# A helical minibinder against an archaeal 4VR domain

The target was a 4-vinyl reductase (4VR) domain-containing protein from Candidatus Bathyarchaeota archaeon, possibly represented here by a single domain. The binder was a helical miniprotein of 94 residues.

Target sequence: MEASVLAIRGIFSWPEAEKVNAQLFRATVHAFVAHILEKHKNPDDINEALHKIGRNMGKMLFVTYLDQLSTIARDVKELSGMNNMGFKFFFGKTFDEIILEESDTNITIKLRIEDCPICRDIVLPRRDVFFCEPMAGVFEWIGEQLADYMGVKSIRCRETRCRARGDKFCEFSFFIEKL

Starting binder sequence: MSELRKGFKFLLELTIDFLESLIKKLKKAIKRAGGDDEELEEDLEFAEENLEHSEEALENADDMSDEEIKEELQAIMFKAVRYYEIFVEVKLNS

A model of the two together, with the target as the first chain:
């Protein structure tokens, strides 16, 4: 078993009470998204606000675990596995498909899930808003904190497909710039 | 300022903004009901109390320990479910 998997299990080894925490996380996201959708009409403003909410949730949830995460975050190509394990322990689900594309200067990682626990049963009246963008903000903030340890210049993350807006699945895309 | 405290302040400011909007909606719903809806009055009291709490927490954020911040965030996140339920109820009655 990889050392990164063991460390992630140590971070997310909470008992059955974690199912309750995931429901609370989802409900909190729902409340803030509902507010932002009512406050703004421009889709770029909406999606940026949702992303910023997620980044700040990342600070609150994961800042105390950064030292532990930094000891295991050595290879950016393992990023999908780390996120998959964290998603499993937090929501009880793993991603259905992981796509990695690499060029001389960039790496793109896409994480896909059909039954997304965040937007389950949500149907938006518009296609230009990404309901699960706060989760992408969480992923991005964590990735930014760990980029140096993984030997990359930058890590960004956006939700690029979302079932709530009519896509077949939710897709979180990491855009990674090499040194 | 630590990243934990920055995230805390951001989420508090968002919560305050949400509660201010919700309070306006509750007041309109109460006016439409003629002031005879006990559940809406209770929802308004809940929202006003939580607005005051959130504003106090924001003012005191720089003096709170990291543990106090984490506890307060958990309390805010538990309340967010109630905020959402009130928001949906006001929308259905408006």
């Amino acid at each position: 078993m990889e050392a990164s998997v063991l460390a992630i299990r140590g971070i997310f080894s909470w008992p059955e009470a974690e199912k309750v925490n995931a429901q609370l996380f989802r409900a909190t996201v729902h409340a803030f998204v509902a507010h932002i959708l009512e406050k703004h009409k421009n889709p770029d403003d909406i999606n940026e606000a949702l992303h910023k909410i997620g980044r700040n949730m990342g600070k609150m949830l994961f800042v105390t675990y950064l030292d532990q995460l930094s000891t295991i975050a050595r290879d950016v190509k393992e990023l999908s596995g780390m996120n998959n394990m964290g998603f499993k322990f937090f929501f009880g689900k793993t991603f259905d498909e992981i796509i990695l594309e690499e060029s001389d200067t960039n790496i793109t990682i896409k994480l896909r899930i059909e039954d997304c626990p965040i937007c389950r049963d949500i149907v938006l009246p518009r296609r230009d808003v990404f309901f699960c963008e706060p989760m992408a903000g969480v992923f991005e903030w964590i990735g930014e904190q760990l980029a140096d340890y993984m030997g990359v210049k930058s890590i960004r993350c956006r939700e690029t497909r979302c079932r709530a807006r009519g896509d077949k699945f939710c897709e979180f895309s990491f855009f990674i710039e090499k040194l | 300022m630590s990243e934990l405290r920055k995230g805390f302040k951001f989420l508090l400011e968002l919560t305050i903004d949400f509660l201010e909007s919700l309070i306006k909606k509750l007041k309109k719903a109460i006016k439409r009901a003629g002031g005879d809806d006990e559940e809406l009055e209770e929802d308004l009291e809940f929202a006003e109390e939580n607005l005051e709490h959130s504003e106090e927490a924001l003012e005191n954020a720089d003096d709170m320990s990291d543990e106090e911040i984490k506890e307060e965030l958990q309390a805010i996140m538990f309340k967010a479910v109630r905020y959402y339920e009130i928001f949906v109820e006001v929308k259905l009655n408006s």

All structures and binding effects described here were computational predictions, not experimental measurements.

The starting design laid its first and third helices against a helical face of the target. Along binder helix 1, L4, F8, F10, L11, L14 and F18 formed a nonpolar stripe over a target surface that included A31, F32, I53, M60 and V63. Near the ends of the stripe, binder residues E3, D17 and K25 made salt bridges to target K59, K39 and E38, respectively. Helix 3 placed L73 against target M60, then followed the target from L24 to E38 with M77, F78, A80, V81, Y84 and F87.

A script chose the swaps, making each in the parent sequence, meaning the best design up to that point. Swaps always refer to binder positions.

## 1. A80S

Binder A80, in helix 3, rested against target T28, and A80S added a hydroxyl to its small side chain. With this swap, predicted binding came out about equal to that of the parent sequence, which was retained. The serine only grazed target A27, T28 and A31. It was probably small enough to fit but gained nothing from its polar group.

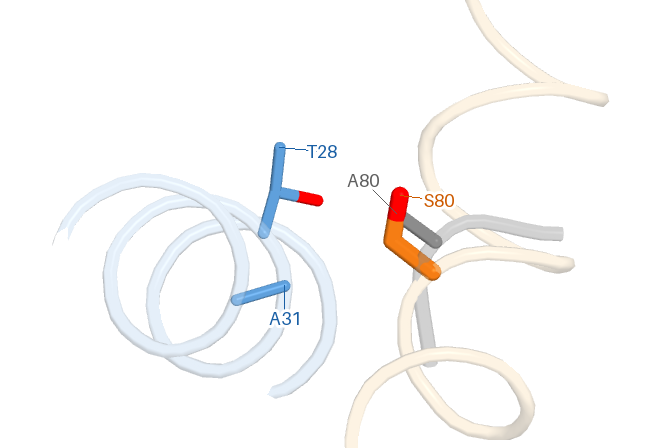
A80S beside target T28 and A31, with the old side chain in gray, the new one in orange and target residues in blue. The close-ups each come from a single predicted structure, whose polar contacts are dashed; the discussion ignores those that don't recur across predictions.

## 2. L14V

Binder L14, in helix 1, lay against target F32 and I53. Once L14V was introduced, the binder was predicted to hold the target far more loosely, and the swap was dropped. The candidate could not be placed reliably on the target. Valine is shorter than leucine and less favorable in a helix, so lost reach and a less stable backbone were both plausible causes.

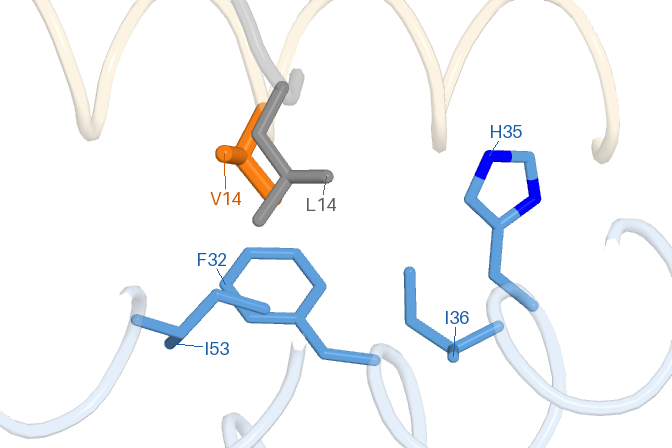
L14V among target F32, H35, I36 and I53.

## 3. F18Y

The ring of binder F18, one turn along helix 1, met target A31 and H35, and F18Y put a hydroxyl at its tip. Against the target, this candidate was computed to perform worse than the parent sequence and was set aside. Its bound arrangement remained uncertain. The hydroxyl may have been crowded, or removed from water without finding a hydrogen-bond partner.

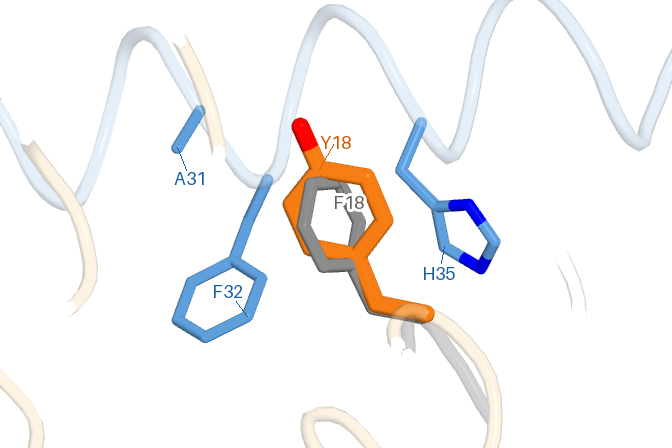
F18Y near target A31, F32 and H35.

## 4. L14W

L14W exchanged the binder leucine touching target F32 and I53 for a broad indole ring. Placed in the parent sequence, it shifted predicted binding very unfavorably and was not kept. No dependable model of the complex emerged. Tryptophan offered more nonpolar surface, but its rigid bulk probably did not match the space that leucine had filled.

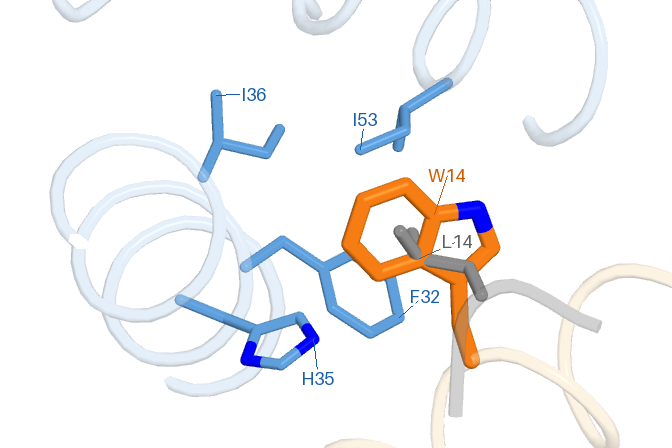
L14W with target F32, H35, I36 and I53.

## 5. L14M

L14M presented target F32 and I53 with an unbranched side chain close to leucine in volume. The swap made modelled binding much weaker, so leucine stayed. The binder again had no well-defined placement. Size alone could hardly explain this result, which suggested that leucine's forked shape mattered. The more flexible methionine may also have cost more entropy to hold still.

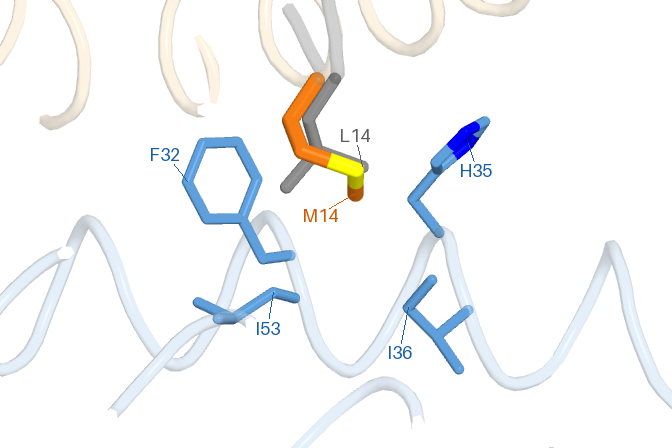
L14M alongside target F32, H35, I36 and I53.

## 6. L73I

Binder L73, in helix 3, leaned on target M60, and L73I moved its branch point nearer the backbone. With this swap, predicted binding came out stronger, and the candidate became the parent sequence.

I73 still touched target M60. In helix 1, binder L11 gained a contact with target F32, while binder F8 lost its contact with target M60. The benefit may therefore have come from a resettling of both helices around that methionine, showing how a swap of equal volume can alter packing beyond its own position.

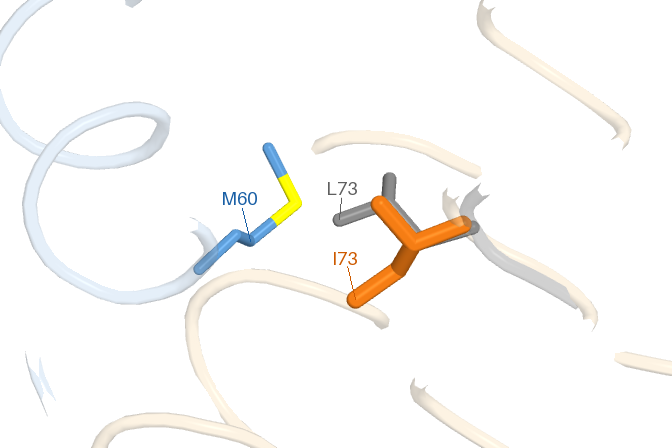
L73I next to target M60.

## 7. Y84M

Binder Y84, in helix 3, covered target H30 and A31. Once Y84M had replaced its ring with a flexible chain, the binder was expected to bind more loosely, and tyrosine was retained. M84 reached the same target residues, and a contact between binder F18 and target A31 was gained relative to the parent. Keeping the same neighbors was apparently not enough, perhaps because a flat, rigid ring covered them more effectively.

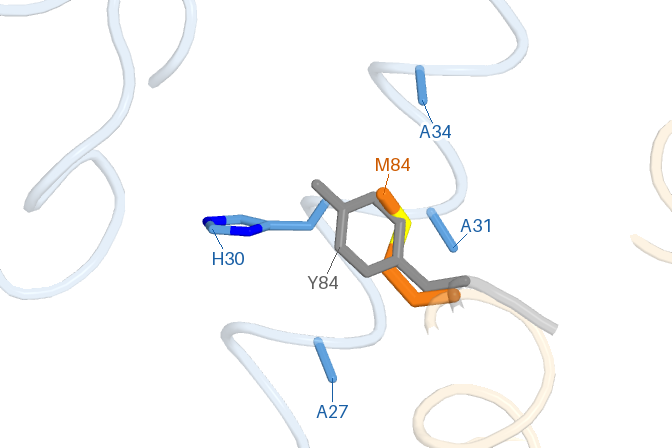
Y84M near target A27, H30, A31 and A34.

## 8. D63E

Binder D63, in helix 2, had no lasting contact with the target, and D63E lengthened it by a methylene group. Against the target, the candidate was predicted to perform on par with the parent sequence, which stayed unchanged. E63 also lay clear of the interface, where a swap that preserved charge probably had little to alter.

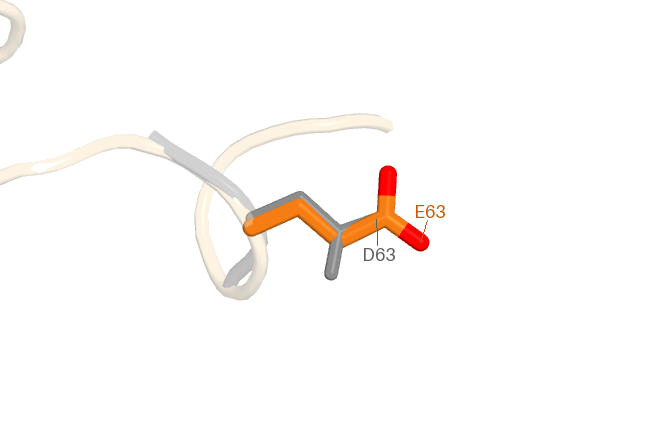
D63E on the binder, with no target residue close enough to be drawn.

## 9. L92K

Binder L92, near the end of helix 3, made no persistent target contact. L92K exchanged this nonpolar residue for a positively charged one. Placed in the parent sequence, it shifted computed binding favorably and was carried forward together with L73I.

K92 found no regular partner on the target either, so direct contacts did not explain the gain. Lysine may have better suited a position open to water, or stabilized the C-terminal end of the helix, where positive charge is generally favorable.

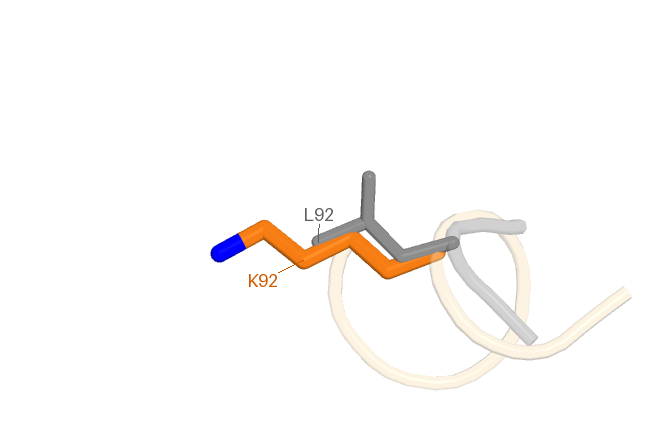
L92K on the binder, with no target residue within drawing distance.

## 10. F10N

Binder F10, in helix 1, spread across target K52, I53 and N56, and F10N substituted a small polar amide. The swap made predicted binding much weaker and was discarded. The candidate's position on the target could not be established. Asparagine probably could not replace the ring's coverage of target I53 and the carbon portions of the neighboring polar side chains, and it is also a poor helix former.

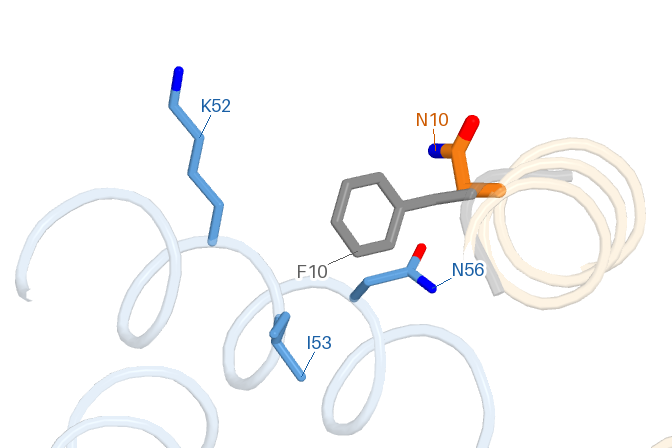
F10N beside target K52, I53 and N56.

## 11. S21M

Binder S21, in helix 1, only brushed target H35. With S21M, modelled binding came out weaker than for the parent sequence, so serine remained. The longer methionine did settle against target H35, so the contacts alone did not account for the loss. It may have crowded a histidine that already served binder D17 and F18.

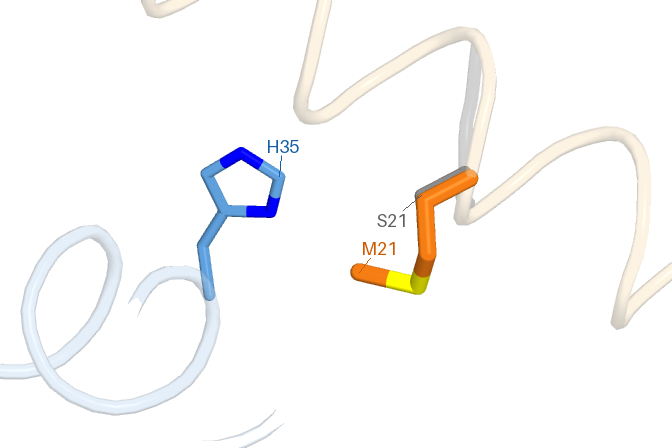
S21M next to target H35.

## 12. D17Y

Binder D17, in helix 1, made a hydrogen bond to target H35 and a salt bridge to target K39. Once D17Y was in place, the binder was predicted to bind far more loosely, and the swap was rejected. No trustworthy bound arrangement was found. A bulky neutral ring could not preserve the salt bridge, and its hydroxyl probably lay too far out to reproduce the hydrogen bond.

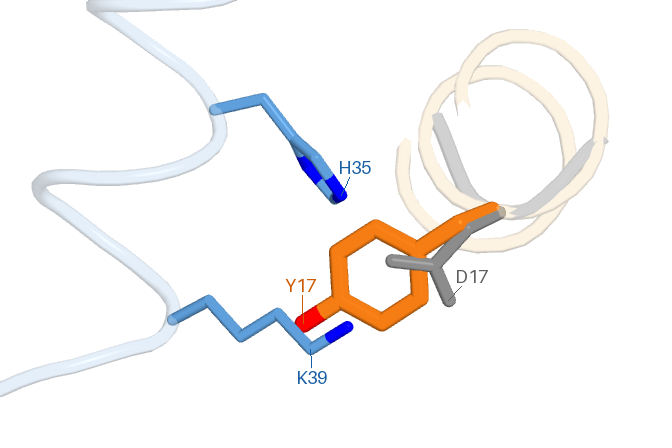
D17Y laid onto the parent's pose, with target H35 and K39.

## 13. E3M

Binder E3, at the start of helix 1, lay against target K59 and W141 and formed a salt bridge with that lysine. E3M kept a similar length but removed the charge. Against the target, the candidate was computed to perform far worse than the parent sequence and was not retained. Its contacts could not be assigned with confidence. The likely loss was the ion pair, which nonpolar packing apparently could not replace.

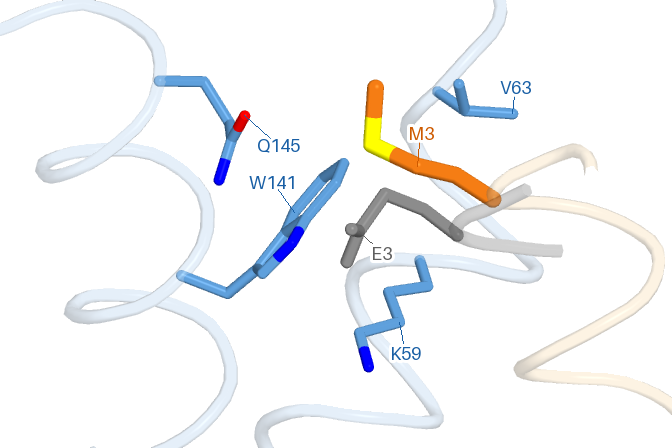
E3M near target K59, V63, W141 and Q145.

## 14. E3R

E3R reversed the charge of the same binder glutamate, beside target K59 and W141. Placed in the parent sequence, it shifted predicted binding sharply for the worse, and glutamate stayed. The geometry of the complex was unresolved. Arginine can stack on tryptophan, but here it may have been repelled by target K59. Since neutral methionine had also fared badly, the simplest shared explanation was the missing negative charge.

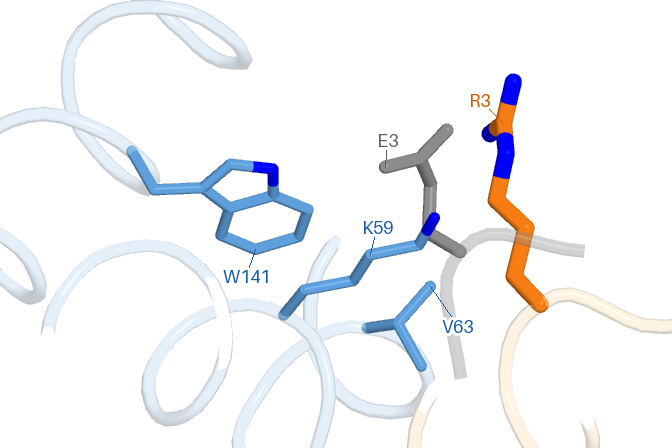
E3R near target K59, V63 and W141.

## 15. Y84A

Y84A cut the binder tyrosine lying over target H30 and A31 back to a methyl group. The swap made expected binding much weaker and was dropped. A84 merely skimmed target A27 and A31. Together with Y84M, this suggested a graded need for coverage, met best by the ring, partly by methionine and hardly at all by alanine.

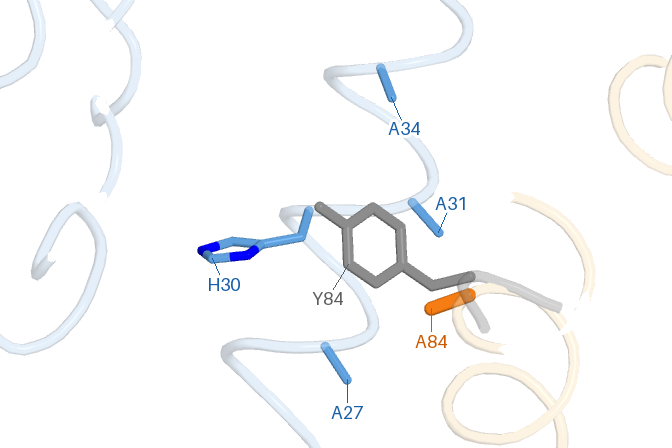
Y84A with target A27, H30, A31 and A34.

## 16. L11E

Binder L11, in helix 1, touched target F32 and M60, and L11E put a carboxylate in its place. With this swap, predicted binding came out far weaker than for the parent sequence, which was kept. E11 still met target M60 but no longer target F32, while binder K70 gained a contact with target T64. That addition probably could not offset the lost packing and the cost of drawing a charge out of water into nonpolar surroundings.

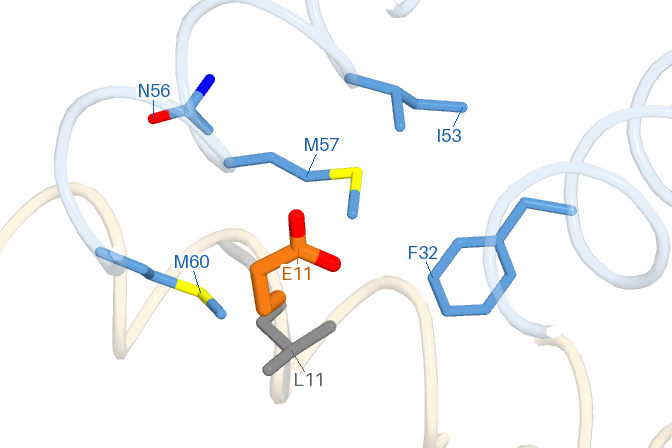
L11E among target F32, I53, N56, M57 and M60.

## 17. L14Y

L14Y set a phenolic ring where binder L14 had met target F32 and I53. Once it was introduced, the binder was modelled as holding the target far more loosely, and the parent sequence stood. The candidate had no reliable placement. As with valine, tryptophan and methionine, the likeliest cause was a shape mismatch at a site that closely fitted leucine.

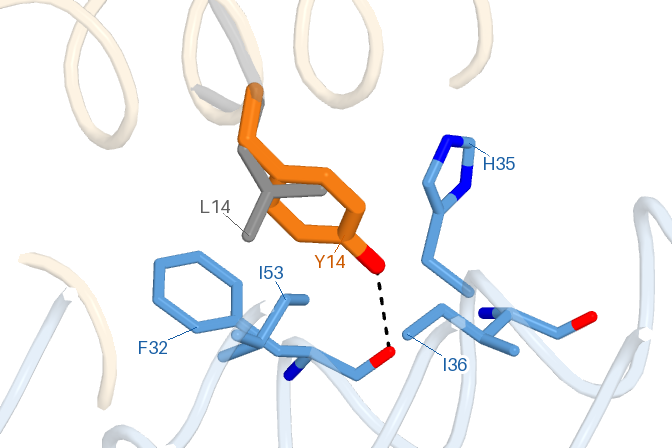
L14Y beside target F32, H35, I36 and I53.

## The resulting design

The best design overall was candidate 9, which carried L73I and L92K.

Final binder sequence: MSELRKGFKFLLELTIDFLESLIKKLKKAIKRAGGDDEELEEDLEFAEENLEHSEEALENADDMSDEEIKEEIQAIMFKAVRYYEIFVEVKKNS

It was predicted to bind far better than the starting design, although its interface was modelled with only moderate confidence. Helices 1 and 3 still formed the binding face. Binder M77 now reached target F25 and L61 as well as L24, and binder K91 joined binder K25 in pairing with target E38. These additional contacts could not be assigned to either swap alone.

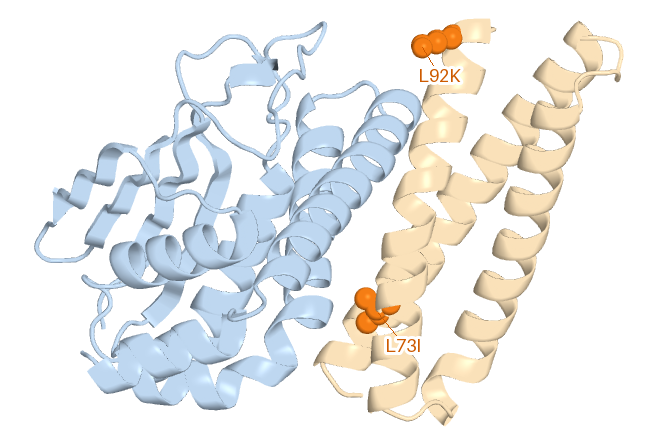
The final complex, with the target in pale blue, the binder in pale orange and the side chains changed by L73I and L92K as orange spheres.

## What this target wanted from a binder

The predictions favored a closely fitted nonpolar stripe on binder helix 1, with F10 over target I53 and its neighbors, L11 against target F32 and M60, L14 against target F32 and I53, and F18 against target A31 and H35. Position 14 preferred leucine to every smaller, larger or more flexible replacement tried, and position 18 preferred a ring without a hydroxyl. They also favored acidic residues flanking the stripe, with binder E3 facing target K59 and binder D17 facing target H35 and K39.

On binder helix 3, the predictions favored isoleucine over leucine at position 73, beside target M60, and the broad tyrosine ring at position 84, over target H30 and A31. Position 80 accepted either alanine or serine. Away from the interface, lysine was preferred to leucine at binder position 92, while either acidic residue served at position 63. Other contacting binder residues, including L4, K25, M77, F78 and F87, were not varied, so their preferences remained unknown.

The changes to avoid, by these predictions, were removing the acidic partners of the target's lysines, putting polar or charged groups into the nonpolar stripe, trimming the aromatic side chains and reshaping L14. Added contact, as with methionine at binder position 21, did not by itself improve predicted binding, which appeared to depend more on matching shape and charge.